The binder covers one helix of the target and an acidic stretch of loop and strand beside it. The helix displays methionines, an alanine and a tyrosine, with polar side chains among them. The target is a polymerase beta nucleotidyltransferase domain-containing protein from an unclassified Nitratiruptor, and the binder is a 91-residue miniprotein that meets it with its second and third helices.

Target sequence: MFDKSTIVEKLKSYFSTKQEIKFAYLFGSVASDKAFSLSDIDIAVMCSKKCNVMELMAQLSYLLKFDEVEVVDLSQTHNLRLIKEIIQKGIVLKDSPTREEWELQKYHQALDFINHTKVIYGY

Starting binder: QSVEELAREVYKVLKEELEKAGGKNPSKRAKAIRELAIAVADLFKKYRGNKEFLRTAVKVALRRIFRKYGIPVVDDDIVDKIMKAIEKELQ

Structure prediction before any mutation:
């Protein structure tokens, strides 16, 4: 596995050429400096249309010379805990104005869920 | 043509290799083999000039599809057999 700075540089360069990808993050143990030789490289993407996740995993695995690359399609992910981790601890690999709008939408979704739970408990 | 021939050969390889491995859920296995044969044929069509990439792409496709259907992780022997089928169709 390349070191973190090399991984980030290669991924930023790769994603800069991909018009179909709106924004992307590196997350998980590599992003948090907790990776070891058997760790996955975890990448989250938002595509302008449905992602071809298998082809993307293949291209990234080839680029990084590493077999255990995992790709999360943010348009298909409903796990708010995972999304929170990605937003809070991820490294932005490709940015766009739609990324900040998407993060705000997810933050409001999390707050609405918490506030609904507080109402049920009778604040 | 060669894409269709590759898909049939990949299907045959996977069926033989997965029958040797045995296991459970033959219906899920049949679906995984079919889906993988199609995926390999599509990758070949798009990337036929790049064997090094195709090897990586085949390995990724195997891992993802077999995880989708709950089939144990595949070894490099199956990748090598699929790559031999790809090389035959490149001649």
């Amino acid at each position: 596995m390349f070191d973190k700075s090399t991984i980030v540089e290669k991924l930023k360069s790769y994603f800069s050429t991909k018009q179909e990808i709106k924004f992307a993050y590196l997350f998980g143990s590599v992003a948090s400096d907790k990776a070891f030789s058997l760790s996955d490289i975890d990448i989250a993407v938002m595509c302008s249309k449905k992602c071809n996740v298998m082809e993307l995993m293949a291209q990234l695995s080839y680029l990084l010379k590493f077999d255990e690359v995992e790709v999360v399609d943010l348009s298909q992910t409903h796990n708010l805990r995972l999304i929170k981790e990605i937003i809070q601890k991820g490294i932005v690999l490709k940015d766009s104005p739609t990324r900040e709008e998407w993060e705000l939408q997810k933050y409001h979704q999390a707050l609405d869920f918490i506030n609904h739970t507080k109402v049920i408990y009778g604040y | 043509q060669s894409v269709e021939e590759l898909a049939r050969e990949v299907y045959k390889v996977l069926k033989e290799e997965l029958e040797k491995a045995g296991g459970k859920n033959p219906s899920k296995r049949a679906k995984a083999i079919r889906e993988l044969a199609i995926a390999v044929a599509d990758l070949f069509k798009k990337y036929r000039g790049n064997k090094e990439f195709l090897r990586t792409a085949v390995k990724v496709a195997l891992r993802r599809i077999f995880r989708k259907y709950g089939i144990p992780v595949v070894d490099d022997d199956i990748v090598d057999k699929i790559m031999k089928a790809i090389e035959k169709e490149l001649q």

All structures and outcomes here are computed, and none has been measured. Each mutant changes the binder and is compared with the reference, the best design up to that point.

## Mutant 1: R63->K

In the binder's third helix, R63 forms salt bridges with the target's E68 and E70 and hydrogen bonds to the backbone of D67 and V69. With lysine, predicted binding is about the same. Only the links to D67 and E68 survive, so a simple positive charge may suffice. The starting design remains the reference.

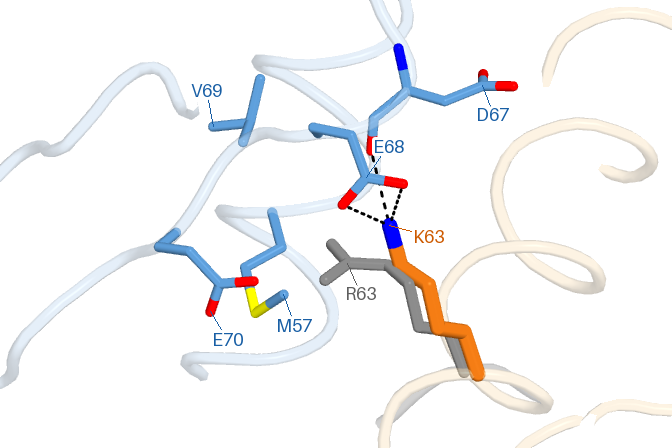
R63->K beside the target's D67, E68, V69 and E70, with the old side chain gray, the new one orange and target residues blue. Each close-up shows one of several predicted models, with close polar atoms joined by dashes; a bond that most other predictions lack is treated as absent in the text.

## Mutant 2: I38->A

I38, in the second helix, has no lasting contact with the target. The modelled interaction holds level, and the change is not kept. Alanine is also out of reach, which probably explains the indifference, although the binder's A61 loses touch with the target's M54.

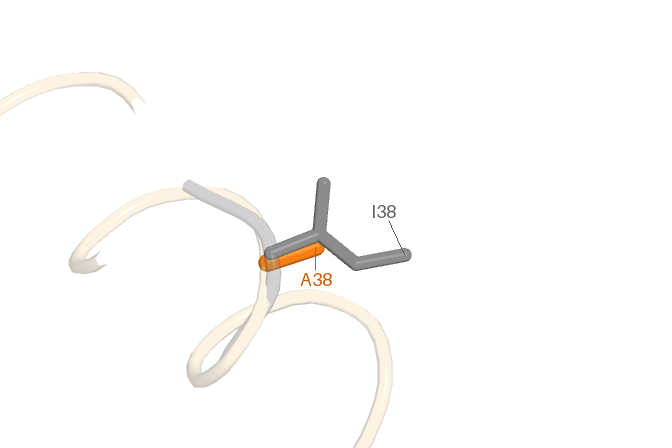
I38->A, with no target residue near enough to draw.

## Mutant 3: E52->D + F53->I

Early in the third helix, E52 hydrogen bonds to the target's Y62, while F53 lies against A58, Q59 and Y62. This mutant is a much poorer predicted binder, with no reliable placement on the target. Shorter side chains may fail to reach Y62, but either change could be responsible.

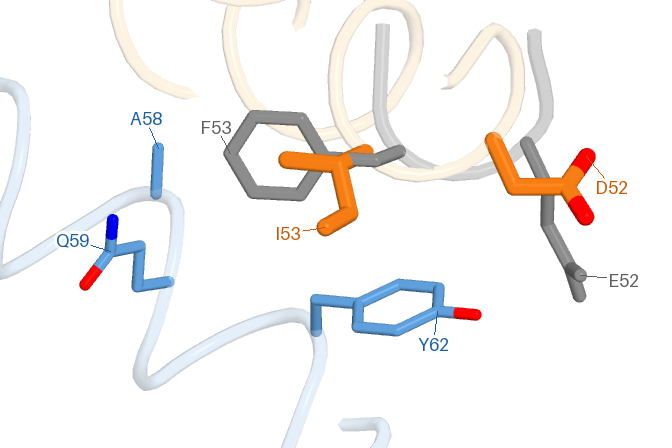
E52->D + F53->I near the target's A58, Q59 and Y62.

## Mutant 4: Y47->F + V60->L

The second helix's Y47 hydrogen bonds to the target's E55 and Q59, and the third helix's V60 nestles against M57 and A58. The modelled interaction gets far weaker, and the binder's position becomes uncertain. Phenylalanine lacks the bonding hydroxyl and leucine may crowd the target helix, though their effects cannot be separated.

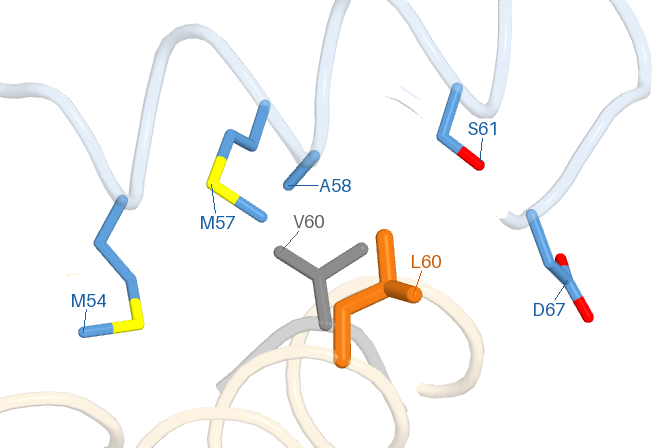
V60->L among the target's M54, M57, A58, S61 and D67.

## Mutant 5: F53->Q + R67->Y

F53 covers the target's A58, Q59 and Y62, and farther along the same helix R67 pairs with the target's E70. The combination is computed to be unfavorable and yields no dependable complex. It gives up both a hydrophobic ring and a charge, and either loss might matter.

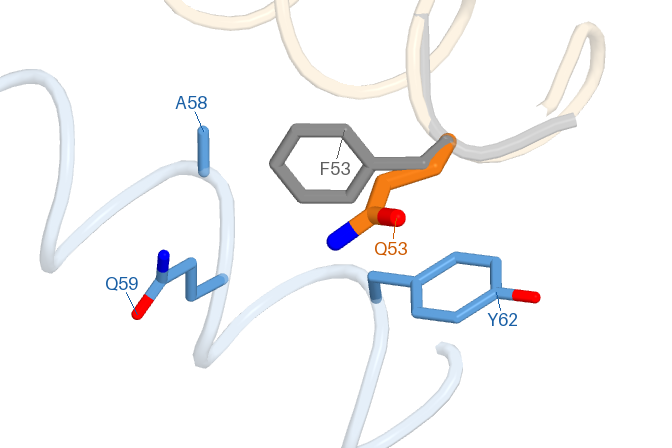
F53->Q by the target's A58, Q59 and Y62.

## Mutant 6: F53->I + A57->V

This mutant replaces the same ring along with A57, which sits one turn away and only grazes the target's A58. Predicted binding falls sharply, leaving no trustworthy arrangement to inspect. Isoleucine may be a poor substitute for a flat ring, or valine may need more room than there is.

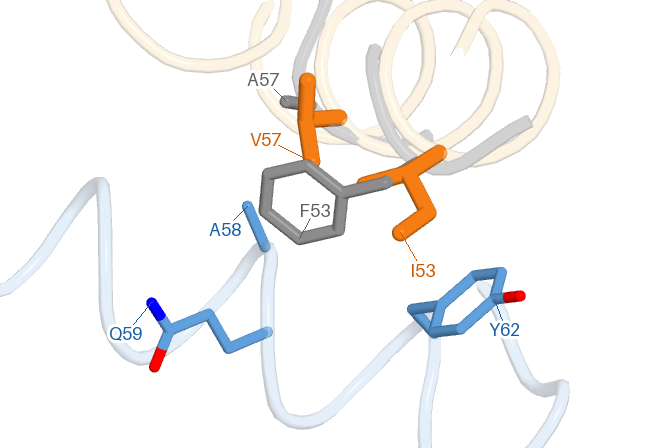
F53->I + A57->V opposite the target's A58, Q59 and Y62.

## Mutant 7: R67->V

Here R67, the partner of the target's E70, changes alone. The result is neither a better nor a poorer predicted binder, and the reference stays. Valine makes no regular target contact, so this salt bridge seems dispensable, perhaps because the binder's R63 also serves E70.

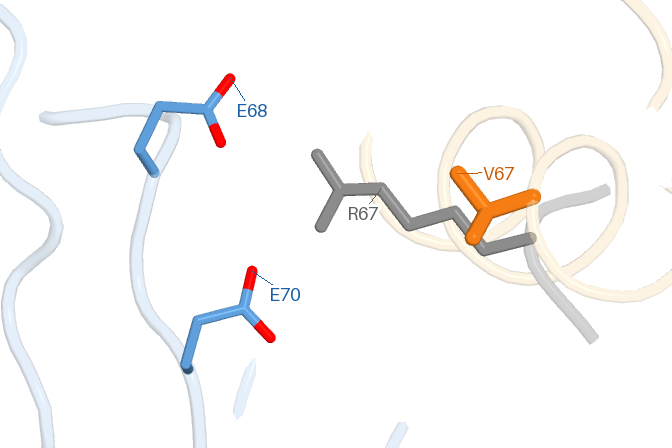
R67->V near the target's E68 and E70.

## Mutant 8: I65->L

I65, in the third helix, touches the target's M54. The modelled interaction gets stronger, and this mutant becomes the reference. Curiously, leucine has no steady hold on the target. Elsewhere, the binder's L43 meets the target's E55 and its R67 pairs with D40, while its R64 leaves V53 and M57. Leucine suits helices well and may let the binder settle differently, but the contacts give no clear explanation.

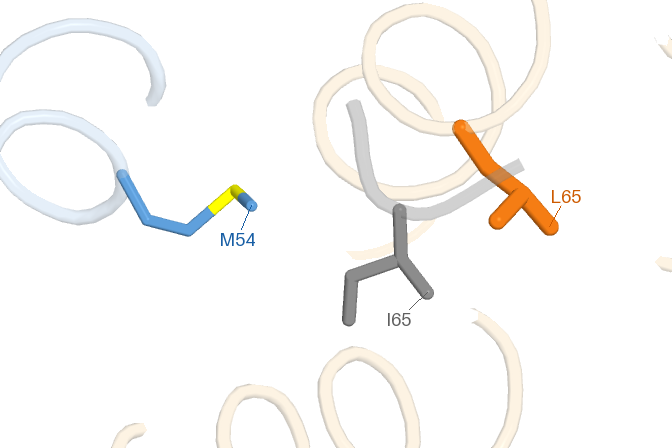
I65->L next to the target's M54.

## Mutant 9: K59->R + A61->F

In the third helix, K59 makes a salt bridge with the target's D67, and little A61 touches M54. The pair gives a better predicted binder, and both changes are carried forward. Arginine keeps the bridge and also lies along D67, while phenylalanine spans M54 and A58. Burying more hydrophobic surface plausibly helps, though this mutant cannot divide the credit.

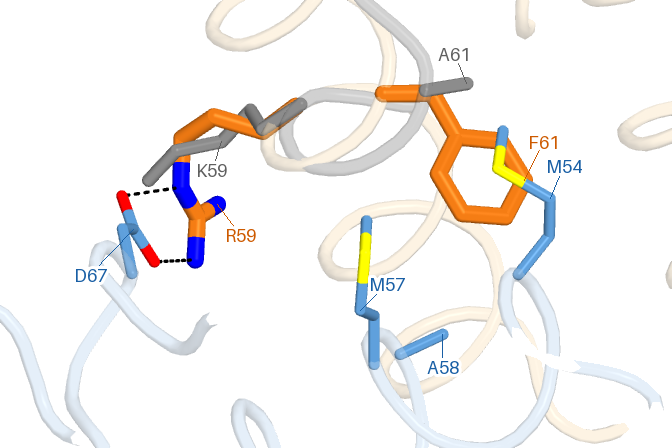
K59->R + A61->F with the target's M54, M57, A58 and D67.

## Mutant 10: F53->Y

This change adds a hydroxyl to the ring resting on the target's A58, Q59 and Y62. It is computed to be strongly unfavorable against the current reference. Tyrosine touches the same residues, so the contacts do not account for the drop.

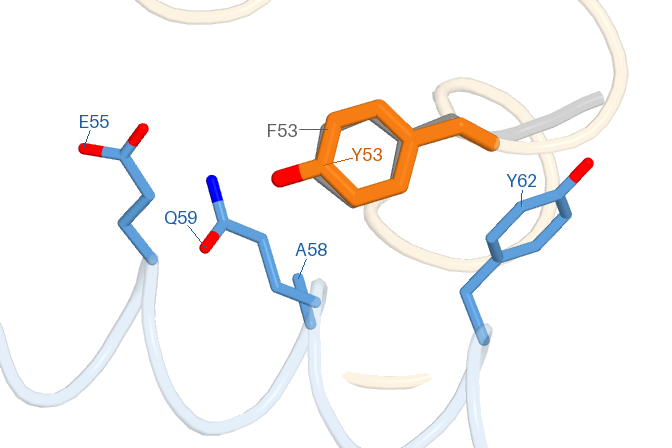
F53->Y facing the target's E55, A58, Q59 and Y62.

## Mutant 11: L43->S + R64->Y

From the second helix, L43 leans on the target's E55. From the third, R64 touches M57 and pairs with E70. The modelled interaction strengthens, making this the new reference. Serine stays clear of the target, while tyrosine covers M54 and M57. The binder's L65 now reaches M54 too, and its loop residue N50 hydrogen bonds to the target's Y62. Flexible methionines mold well to aromatic rings, a possible source of the gain, but the serine may also contribute.

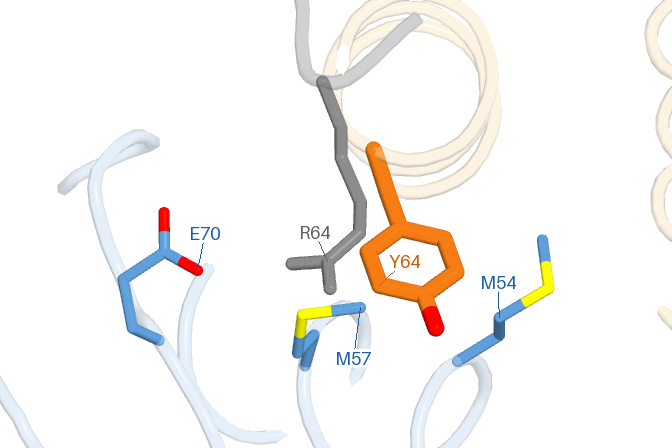
R64->Y alongside the target's M54, M57 and E70.

## Mutant 12: R59->Y

R59 lies along the target's D67 and forms a salt bridge with it. Tyrosine makes a far poorer predicted binder. The ring still touches D67 but cannot offset its negative charge, which suggests that the ion pair matters more than the contact alone.

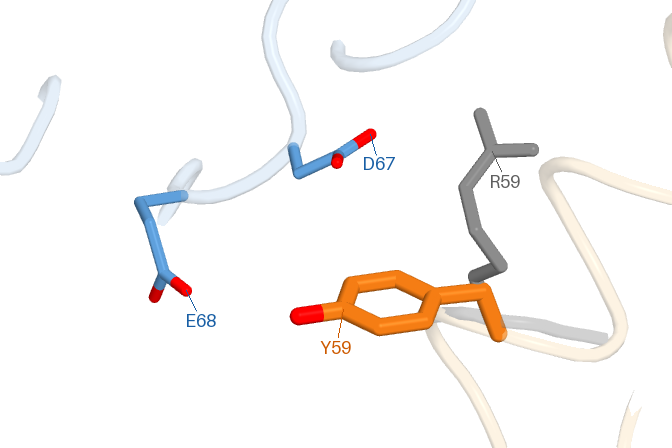
R59->Y beside the target's D67 and E68.

## Mutant 13: F53->Y + R63->K

F53 still sits against the target's A58, Q59 and Y62, and R63 now bridges to D40, E68 and E70. Together the changes are computed to be roughly neutral, and neither is kept. Tyrosine preserves the ring's contacts, and lysine holds only E68. The contrast with mutant 10 could reflect either the lysine or the newer reference.

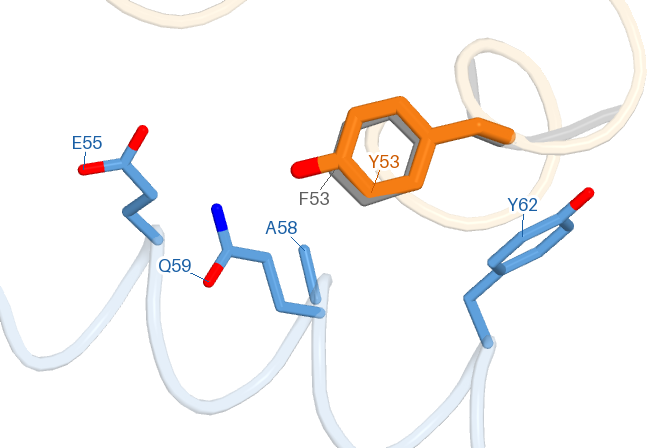
F53->Y against the target's E55, A58, Q59 and Y62.

## Mutant 14: Y47->F + F53->I

Y47 hydrogen bonds to the target's E55 and Q59, and F53 covers the adjoining A58, Q59 and Y62. The modelled interaction gets much weaker. F47 merely touches Q59, I53 retains only Y62, and the binder's N50 loses its bond to Y62. Lost hydrogen bonds and thinner packing probably loosen this end of the interface, in unknown proportions.

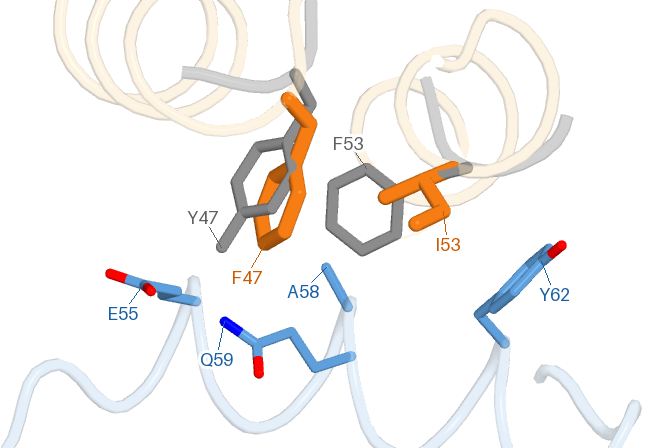
Y47->F + F53->I around the target's E55, A58, Q59 and Y62.

## Mutant 15: V60->Y

V60 fits against the target's M57 and A58, in the middle of the interface. The change is computed to be highly unfavorable, and the binder finds no convincing position. Together with mutant 4, which included leucine here, this suggests a space too tight for larger side chains.

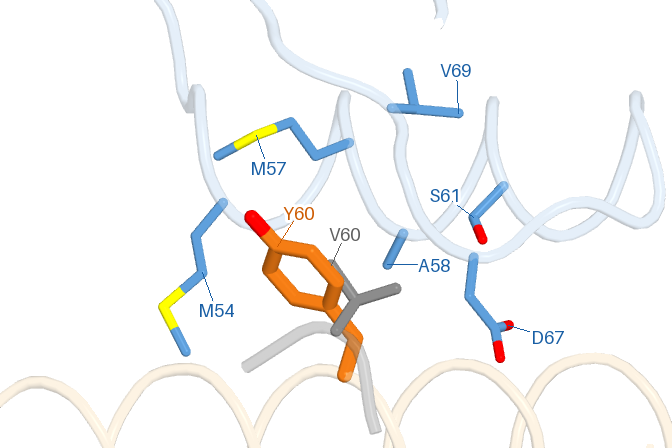
V60->Y amid the target's M54, M57, A58, S61, D67 and V69.

## Mutant 16: F61->L

F61 stretches across the target's M54 and A58. With leucine, the design is a much poorer predicted binder. The smaller side chain reaches only M54, and the bond from the binder's N50 to the target's Y62 disappears. Since alanine also reached only M54, the ring's extra coverage appears to be what counts.

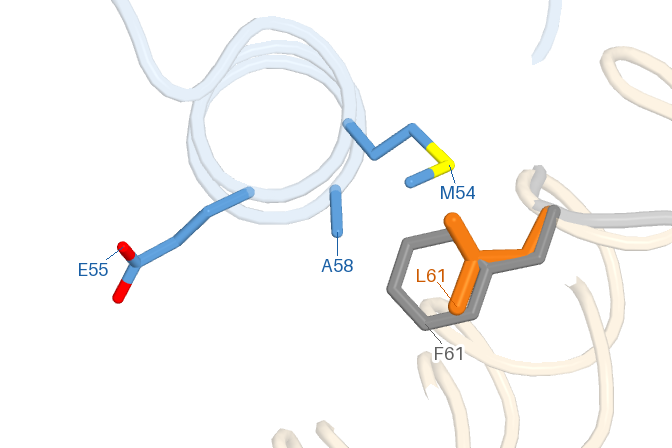
F61->L near the target's M54, E55 and A58.

## Mutant 17: F53->Y + P72->R

The ring on the target's A58, Q59 and Y62 changes along with P72, a loop residue with no persistent target contact. Predicted binding hardly moves, and the reference stands. Tyrosine keeps those neighbors, and arginine finds no partner. Tyrosine has now been tolerated with different companions, hinting that this reference accommodates it, though it has not been tried alone here.

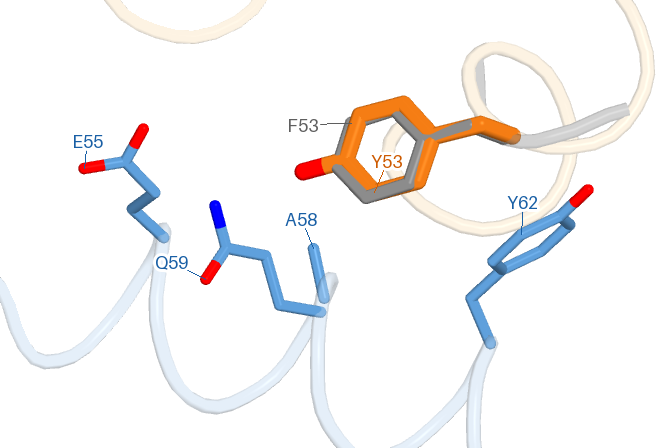
F53->Y with the target's E55, A58, Q59 and Y62.

## Mutant 18: E52->K + R59->M

By now E52 only brushes the target's Y62, whereas R59 holds its salt bridge to D67. The modelled interaction weakens. Lysine remains marginal at Y62, methionine scarcely reaches D67, and the binder's N50 no longer bonds to Y62. The missing charge at position 59 is a likely cause, consistent with mutant 12, but the lysine cannot be ruled out.

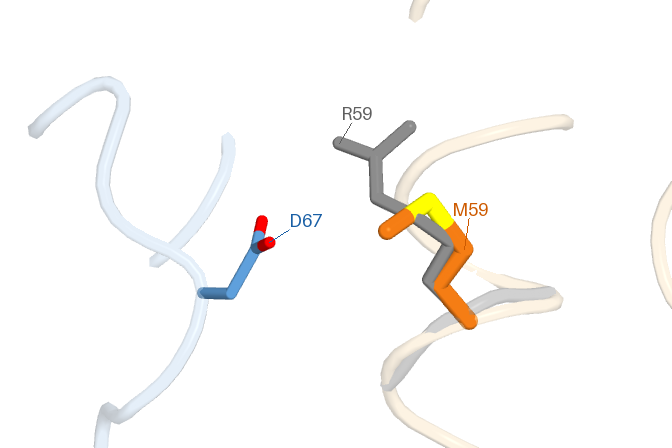
R59->M next to the target's D67.

## Mutant 19: T56->L

T56, in the third helix, rests against the target's S61 and Y62. Leucine is computed to be very unfavorable. It touches the same residues, while the binder's R59 keeps its salt bridge but no longer lies along the target's D67. Extra bulk may be nudging the helices out of their close fit.

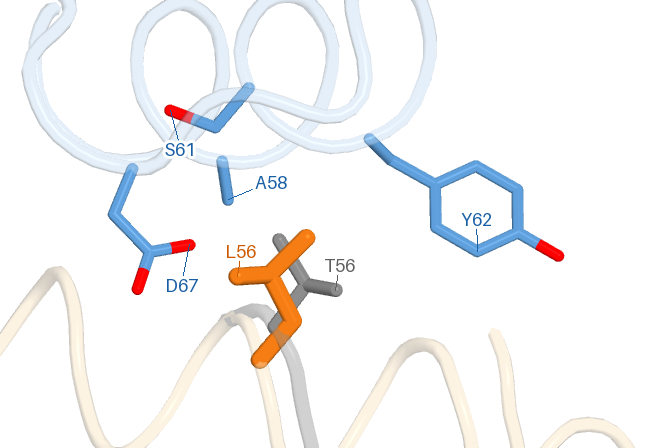
T56->L among the target's A58, S61, Y62 and D67.

## The final design

Mutant 11 is the best design overall, a far better predicted binder than the start, with a confidently modelled interface. It carries L43->S + K59->R + A61->F + R64->Y + I65->L.

Final binder: QSVEELAREVYKVLKEELEKAGGKNPSKRAKAIRELAIAVADSFKKYRGNKEFLRTAVRVFLRYLFRKYGIPVVDDDIVDKIMKAIEKELQ

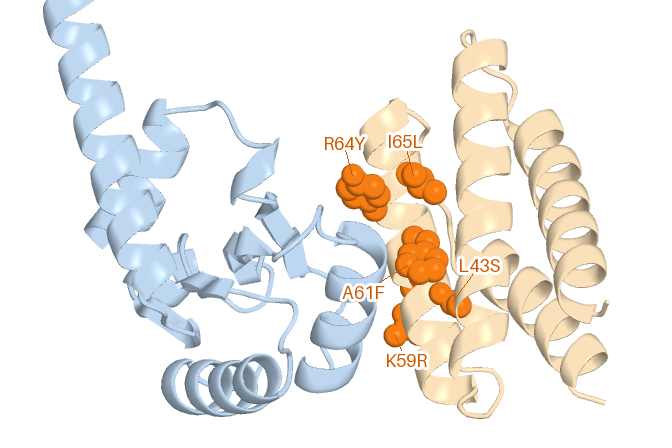
The whole final complex, with the target pale blue, the binder pale orange and side chains that differ from the start as orange spheres.

## What this target wants

The predictions favor broad hydrophobic cover over the target's M54, M57 and A58, supplied by the binder's F61, Y64 and L65. Position 61 does much better with phenylalanine than with leucine. Nearby, the binder's V60 and T56 seem to need compact side chains, so avoid adding bulk there.

Toward the target's Q59 and Y62, the models prefer a ring at binder position 53. Phenylalanine is the safer choice, as tyrosine gives mixed results. The hydrogen bonds from the binder's Y47 to the target's E55 and Q59 also look worth keeping, although Y47 was never changed alone. The binder's K46, paired with E55, and N50, bonded to Y62, complete this side but are untested.

At the acidic edge, the predictions favor a positive charge at binder position 59, facing the target's D67, and uncharged replacements there are best avoided. Binder position 63 accepts arginine or lysine, and position 67 could give up its charge in the starting design with little computed effect.